Side-chain swaps in a minibinder against an anti-sigma-factor antagonist

The target was an anti-sigma-factor antagonist from Methanomicrobiales, or possibly one domain of it.

Target sequence: MALCTVREKGDCLIVTLPVSLDHVEAMALEKELREYVAREPKALLCDMSGSEYISSSGLRVFLAIGKKAKESHVHFGVFALTKFVDHIISMTGFTQIIAIYDTEEAAVRAVSRL

The starting binder was a helical protein of 73 residues: DESVEDFEKIFDKIIKEVEKNPSEDSIELLVKFVNKVISKILSVGDDDEEYKRAMFLFLAFFELIEELIKELA

Structure prediction before any mutation:
Amino acid sequence: MALCTVREKGDCLIVTLPVSLDHVEAMALEKELREYVAREPKALLCDMSGSEYISSSGLRVFLAIGKKAKESHVHFGVFALTKFVDHIISMTGFTQIIAIYDTEEAAVRAVSRL
Amino acid sequence: DESVEDFEKIFDKIIKEVEKNPSEDSIELLVKFVNKVISKILSVGDDDEEYKRAMFLFLAFFELIEELIKELA
Repeated sequence: MALCTVREKGDCLIVTLPVSLDHVEAMALEKELREYVAREPKALLCDMSGSEYISSSGLRVFLAIGKKAKESHVHFGVFALTKFVDHIISMTGFTQIIAIYDTEEAAVRAVSRL
Repeated sequence: DESVEDFEKIFDKIIKEVEKNPSEDSIELLVKFVNKVISKILSVGDDDEEYKRAMFLFLAFFELIEELIKELA
């Protein structure tokens, strides 16, 4: 069973993540996202609009997927972060592998320029 | 050029210091080491034993940061 919803827009594969994940769900999400990266879209974008908080398990998934995306030359980004999640990602160096966008439209536009 | 073993030793020391004296200085120190652990994860292969150890350390450092932010808020 898929943990996230996925859609295509422009050159982007856009996924909406579950609001919260336990350990088992995080492992399954990582596997699902690896399959999307393996499709080698121009970009994989995560819609965070339903997430007010992100757990360490969720960040672990982002780190693993970001590493794989970089290795596969897939642009990996997130959009619609709360200020708190944005702060956490920004201060911990995740921007080395994850692009941060304010909105879906900004993200899709940025990817079209790649 | 630090090894995962070096980060593991540092984490053990930081836990003791944080338990003794939680502060914003502790958060800054933890963030510094999280950044280094992320760089290590990016430099090793997914099949490497150091990858698993580094991922575990990432979770441990980050959970401590979250705990400290809540305590100091």

The target site combined hydrophobic residues (Leu59, Leu63, Ile88, Met91, Thr92, Phe94, Ile97) with polar Ser56 and the positive charges of Arg34, Arg60 and Lys67. The binder met it with its second and third helices and the loop between them. All structures and effects on binding here were a prediction model's estimates, and none was measured. Each round made swaps in the parent sequence, meaning the best design so far, and was compared with it.

In round 1, what Tyr51His/Phe58Asp/Glu63Leu produced was far weaker predicted binding. In the parent, binder Tyr51 lay against target Lys67, Phe58 rested on target Leu59, Arg60, Leu63 and Phe94, and Glu63 hydrogen-bonded to target Ser56. The variant could not be placed reliably. A charge in a greasy patch and a lost hydrogen bond were both plausible causes.

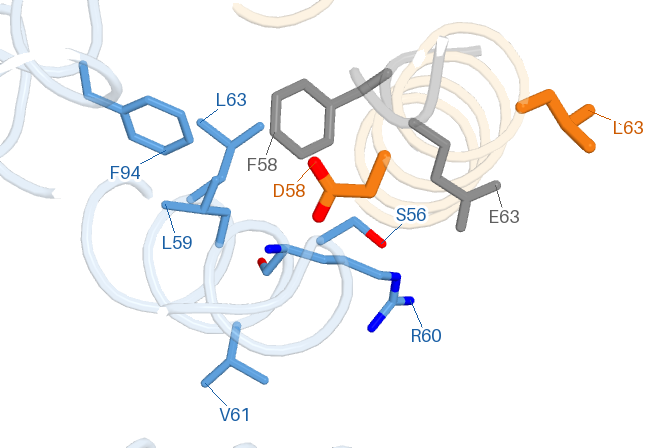
Phe58Asp/Glu63Leu laid onto the parent's pose near target Ser56, Leu59, Arg60, Leu63 and Phe94, with old side chains gray, new ones orange and target residues blue. Throughout, dashed lines are the polar contacts of just the one model drawn; some don't hold up in repeat predictions, and the text doesn't count them.

Round 2 put Phe62His/Glu66Asp on the binder, and predicted binding fell sharply. Phe62, on the third helix, had nestled among target Ser56, Leu59, Ile88 and Thr92, while Glu66 only grazed the target. No dependable pose emerged. A smaller, polar ring at 62 was the likelier culprit, though the swaps were not separated.

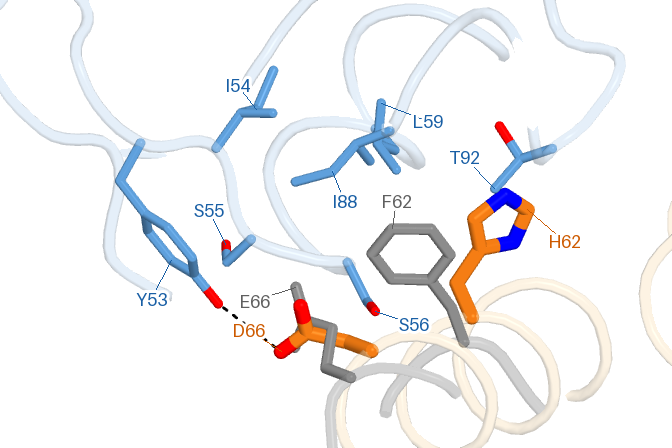
Phe62His/Glu66Asp near target Tyr53, Ser56, Leu59, Ile88 and Thr92.

According to the model, round 3's Asn35Leu/Asp46Glu/Leu59Phe likely diminished binding. Binder Asn35 had hydrogen-bonded to the backbone of target Gly93, which a leucine side chain cannot do. Loop residue Asp46 had formed salt bridges with target Arg34 and Lys67, and binder Leu59 had touched target Ser56 and Arg60. With the new pose uncertain, blame could not be assigned.

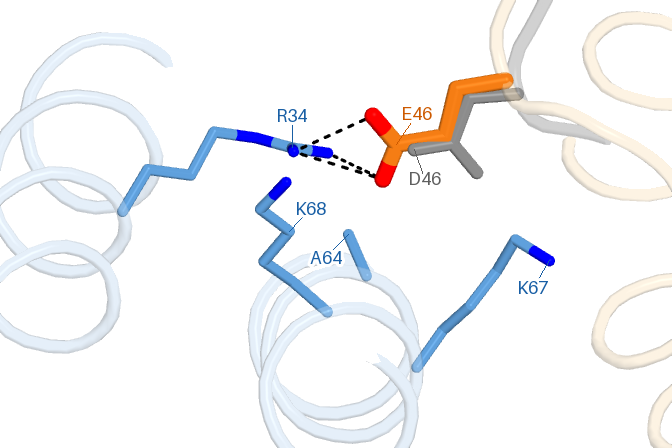
Asp46Glu near target Arg34, Lys67 and Lys68.

In round 4, Tyr51Phe/Glu63Tyr produced much weaker predicted binding, and again no trustworthy pose. Binder position 51 kept a ring but lost its hydroxyl, while a bulky neutral residue replaced the acid bonded to target Ser56. Round 1 had altered the same two positions, suggesting that at least one was sensitive.

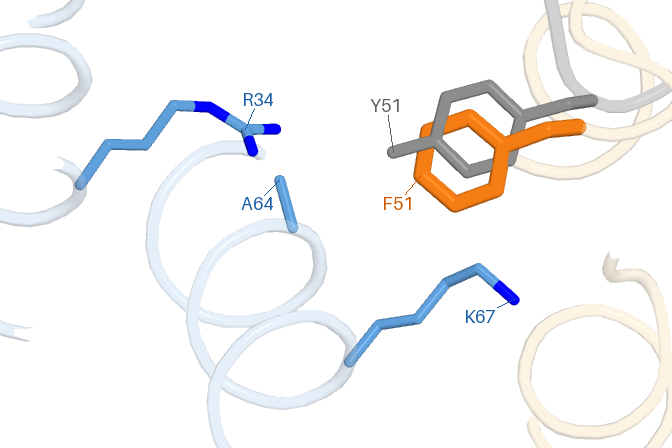
Tyr51Phe near target Arg34, Ala64 and Lys67.

Round 5 tried Ile38Leu/Val44Glu, and predicted binding stayed about level with the parent's. On the binder's second helix, Ile38 had touched target Leu63 and Phe94, whereas Leu38 touched Gly93 and Phe94. Loop position 44 kept its hydrogen bond to target Lys67, as a bond made through the backbone can when the side chain changes. The parent was retained.

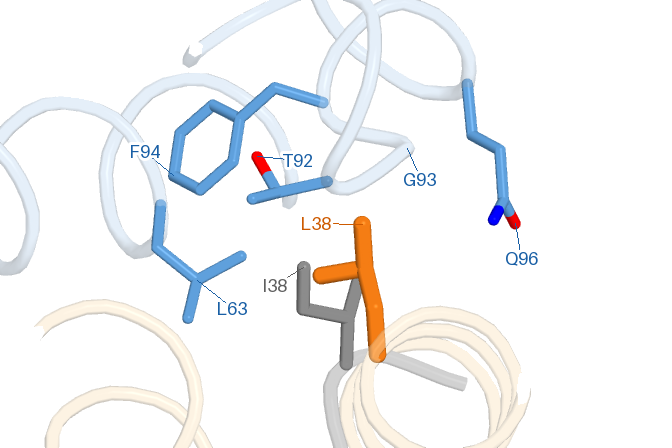
Ile38Leu, from the double swap, near target Leu63, Gly93 and Phe94.

In round 6, the model indicated that Ile38Leu alone likely enhanced binding. Leu38 left target Leu63 and Phe94 to settle against Gly93. Binder Asn35 now hydrogen-bonded to the backbone of target Met91, and binder Phe62 reached target Phe94. Leucine branches farther from the backbone than isoleucine and may have let the helix seat better. By inference, Val44Glu had offset this gain in round 5. Leu38 was carried forward.

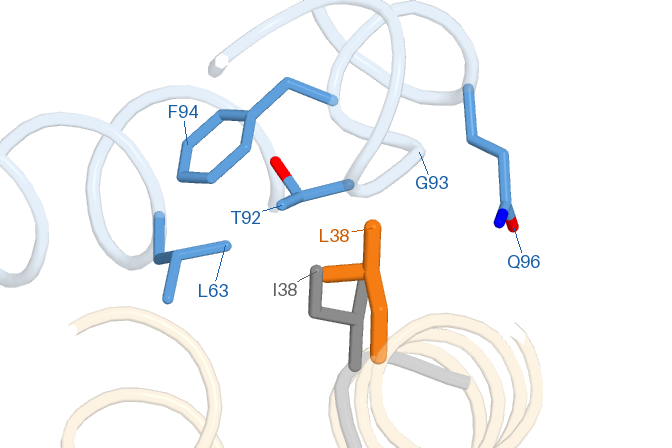
Ile38Leu near target Leu63, Thr92, Gly93 and Phe94.

What Asn35Asp/Asp46Glu/Lys70Leu produced in round 7 was weaker predicted binding. Binder Asp35 gave up the bond to target Met91's backbone for one to Gln96. Glu46 preserved the salt bridge to target Arg34, and Leu70 touched target Phe84 as lysine had. Aspartate cannot donate a hydrogen bond to a backbone carbonyl, which may have mattered, although binder Phe62 also lost touch with target Phe94.

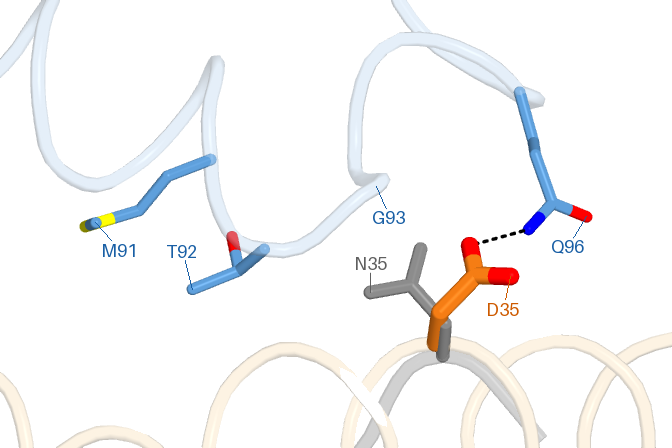
Asn35Asp near target Met91, Thr92, Gly93 and Gln96.

Round 8 placed Asn35Arg/Ile41Leu/Phe58Met on the binder, and predicted binding rose. Arg35, a long hydrogen-bond donor, kept the link to target Met91's backbone and also lay against Thr92. Position 41, previously held by a backbone bond to target Lys67, now packed on target Leu63. Flexible Met58 covered target Leu63 and Phe94 as the ring had, while binder Val34 and Leu38 both gained contact with Phe94. No single swap could claim the credit, and all three joined the parent sequence.

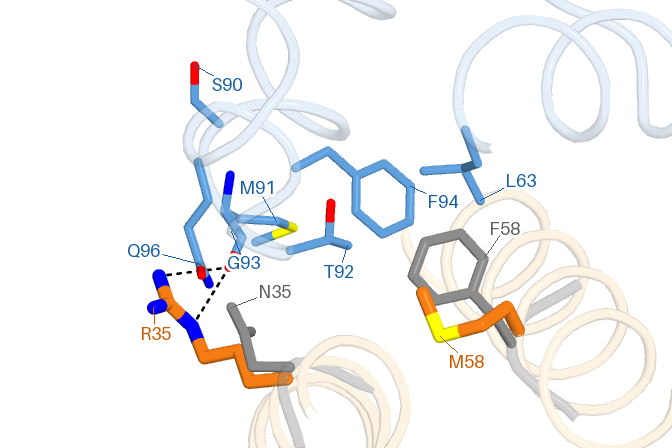
Asn35Arg/Phe58Met near target Leu63, Met91, Thr92 and Phe94.

By the model's account, Ala54Phe in round 9 likely had little effect on binding. Neither side chain at this third-helix position made lasting contact with the target, so the added ring apparently had nothing to grip. It was not kept.

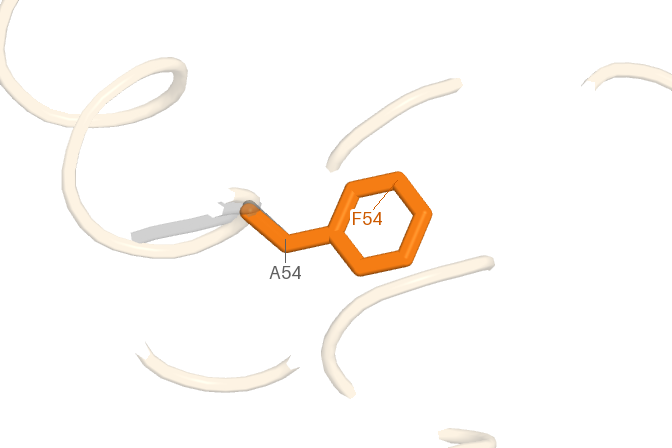
Ala54Phe, with no target residue close enough to be drawn.

In round 10, Arg35Asp/Leu42Ile/Ile69Glu produced far weaker predicted binding and no reliable pose. Binder Arg35 had bonded to target Met91's backbone, Leu42 had rested on target Lys67 and Ile97, and Ile69 on target Phe84 and Ile88. Losing a donor and putting a charge against hydrophobic residues both looked more disruptive than the modest change at 42.

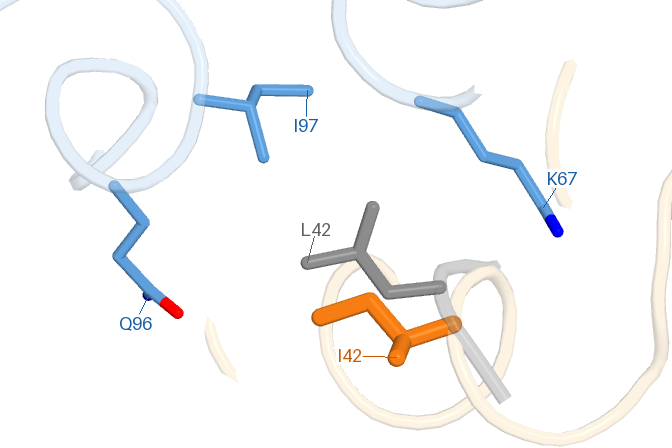
Leu42Ile laid onto the parent's pose near target Lys67, Gln96 and Ile97.

Round 11 gave the binder Arg35Ser/Val44Trp/Lys70Asn, and predicted binding dropped steeply. Serine was probably too short to replace arginine at target Met91 and Thr92. Tryptophan added bulk to the loop bonded to target Lys67, and asparagine shortened the side chain that had touched target Phe84. Lacking a credible pose, these explanations stayed tentative.

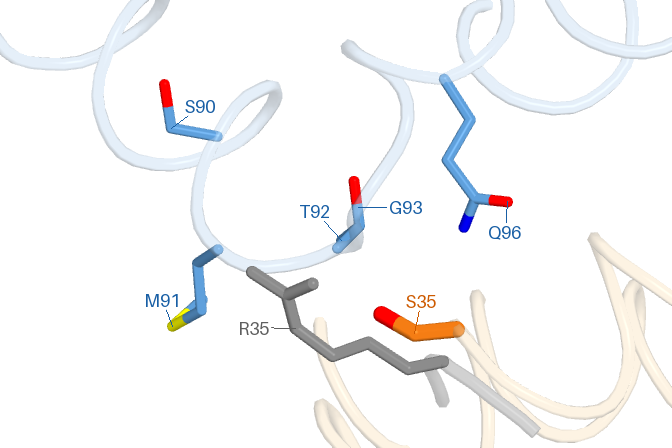
Arg35Ser near target Ser90, Met91, Thr92 and Gly93.

In round 12, the model suggested that Tyr51Trp/Phe62Tyr likely diminished binding greatly. Binder Trp51 added target Leu63 to its contact with Lys67. Tyr62 hydrogen-bonded to the backbone of target Ile54 but lost Phe62's contacts with Ile88 and Phe94. The binder's loop also rearranged: Asp48 paired with target Lys67, while Val44's bond to that lysine and Asp46's bridge to target Arg34 disappeared. As with histidine, a polar ring at 62 seemed ill suited to its hydrophobic surroundings, though Trp51 may have contributed.

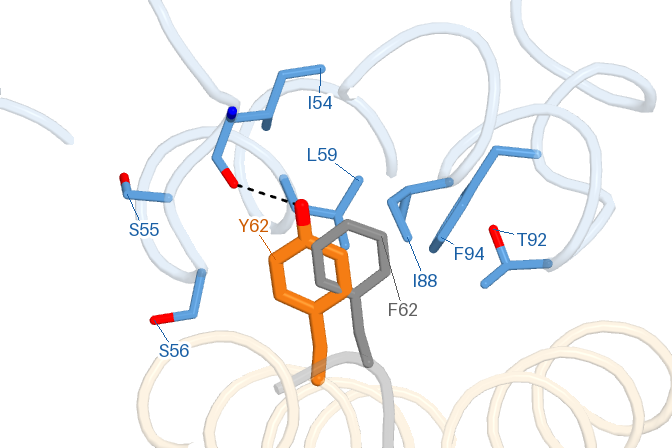
Phe62Tyr near target Ile54, Ser56, Leu59, Ile88 and Phe94.

What Glu63Gln produced in round 13 was far weaker predicted binding. Binder Glu63 had hydrogen-bonded to target Ser56, which glutamine only brushed. The two side chains are nearly the same size, so the loss pointed to the charged carboxylate, a stronger acceptor for a serine hydroxyl. Removing it might also have hurt in rounds 1 and 4.

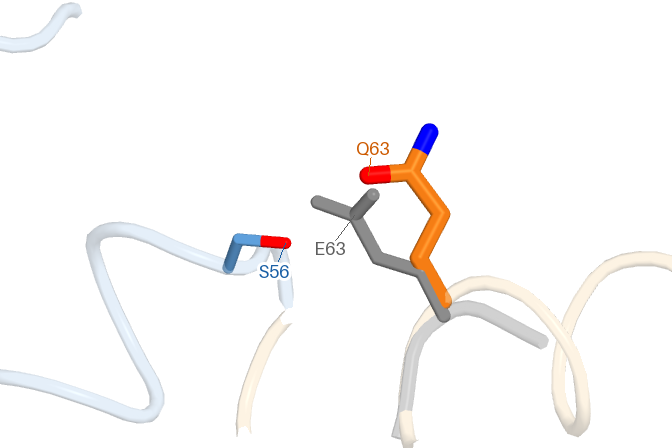
Glu63Gln beside target Ser56.

Round 14 put Lys70Ile on the binder, leaving predicted binding essentially flat. Both side chains leaned on target Phe84, so lysine's hydrocarbon stem apparently served as well as a fully hydrophobic residue. Lys70 stayed.

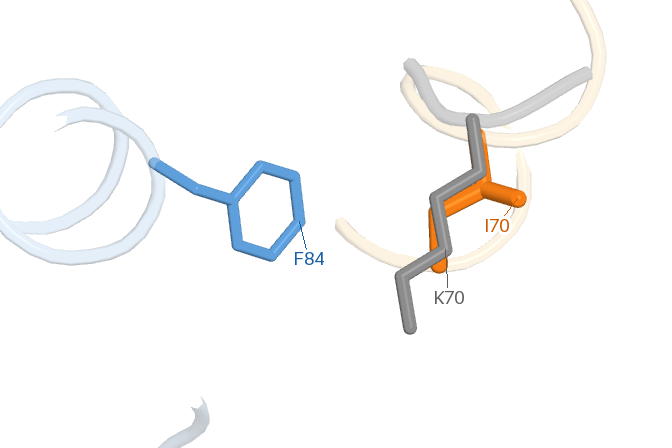
Lys70Ile beside target Phe84.

From what the model showed in round 15, Val34Phe/Leu42Ile/Leu59Met likely enhanced binding. Binder Phe34 offered a larger surface to target Thr92 and Phe94, which valine had also touched. Ile42 kept target Ile97, added Gln96 and made a backbone hydrogen bond to Lys67. Met59 lay on target Ser56 and Arg60, where leucine had met Leu59 and Arg60. Some packing was lost elsewhere, but the fit presumably improved overall, and the three were kept as a group. Ile42's presence here suggested that round 10 had suffered from its other swaps.

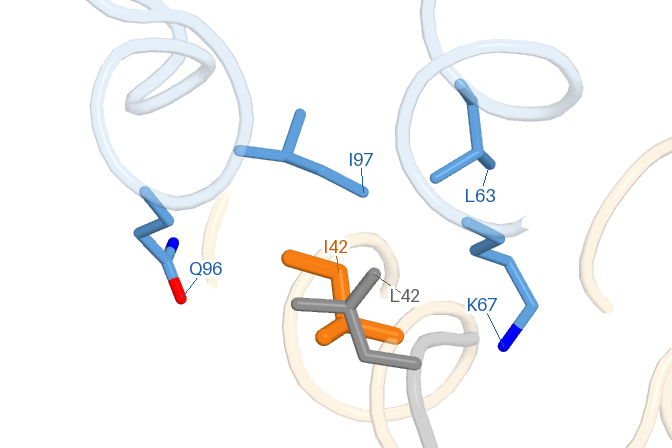
Leu42Ile near target Leu63, Lys67, Gln96 and Ile97.

In round 16, Glu63Asp produced virtually unaltered predicted binding. The binder's shorter acid no longer packed against target Ser56 but still hydrogen-bonded to it. Set beside the glutamine result, this implied that charge mattered more than length. The parent kept Glu63.

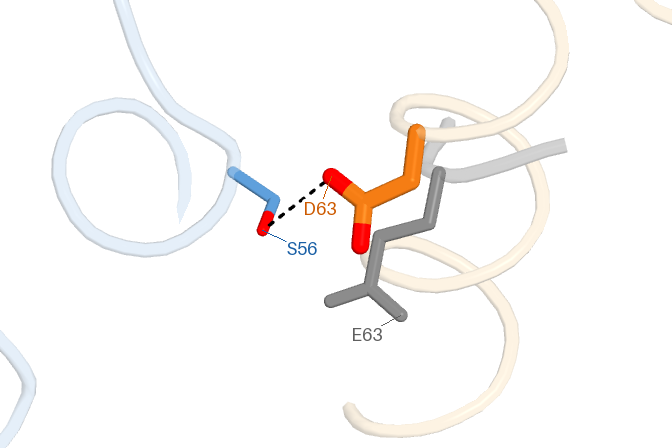
Glu63Asp beside target Ser56.

Round 17 placed Asp12Glu/Met55Glu on the binder, and predicted binding went up. Position 12, on the first helix, had no stable target contact before or after. Binder Met55 had lain against target Arg60 and Leu63, whereas Glu55 stayed against Arg60 and formed a salt bridge with it, and binder Met58 regained contact with target Leu63. The charge pair was the likelier source of the gain, though it was not tested alone. Both swaps were kept.

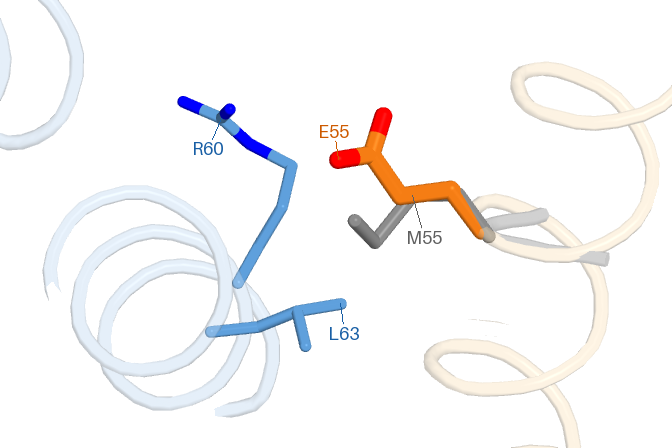
Met55Glu near target Arg60 and Leu63.

That design was the best overall, with a confidently modelled interface and far better predicted binding than the start. It carried Asp12Glu/Val34Phe/Asn35Arg/Ile38Leu/Ile41Leu/Leu42Ile/Met55Glu/Phe58Met/Leu59Met.

Final sequence: DESVEDFEKIFEKIIKEVEKNPSEDSIELLVKFFRKVLSKLISVGDDDEEYKRAEFLMMAFFELIEELIKELA

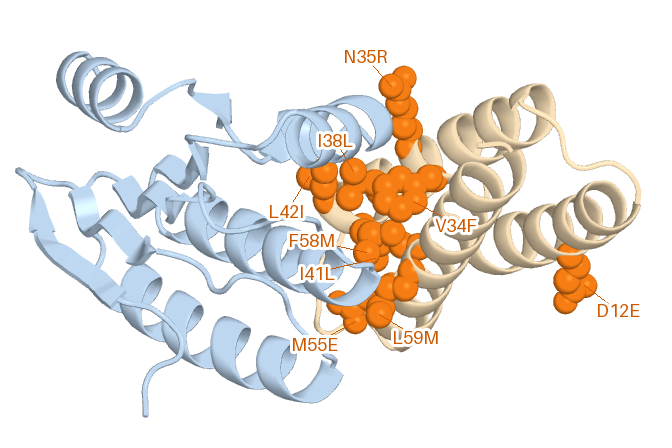
The final complex, with the target pale blue, the binder pale orange and side chains that differ from the start as orange spheres.

For this target, the predictions favored a hydrophobic center with well-matched polar groups around it. On the binder's second helix, that meant Phe34 and Leu38 over target Thr92, Gly93 and Phe94, Leu41 on target Leu63, and Ile42 on target Ile97. On the third, it meant Met58 over target Leu63 and Phe94, Met59 along target Ser56 and Arg60, and Phe62 against target Leu59 and Ile88. The preferred polar partners were an acid at binder 63 for target Ser56, glutamate at 55 for target Arg60, and a long donor at 35 for target Met91's backbone, while the binder's backbone at 41, 42 and 44 held target Lys67. Support was firmest for Leu38 and the acid at 63, which were tested singly.

The predictions argued most clearly against neutralizing binder position 63. On evidence from combined swaps, they also disfavored polar rings at 62, acids at 35, 58 or 69, and replacing Tyr51. Extra hydrophobicity at 54 or 70 brought no predicted benefit.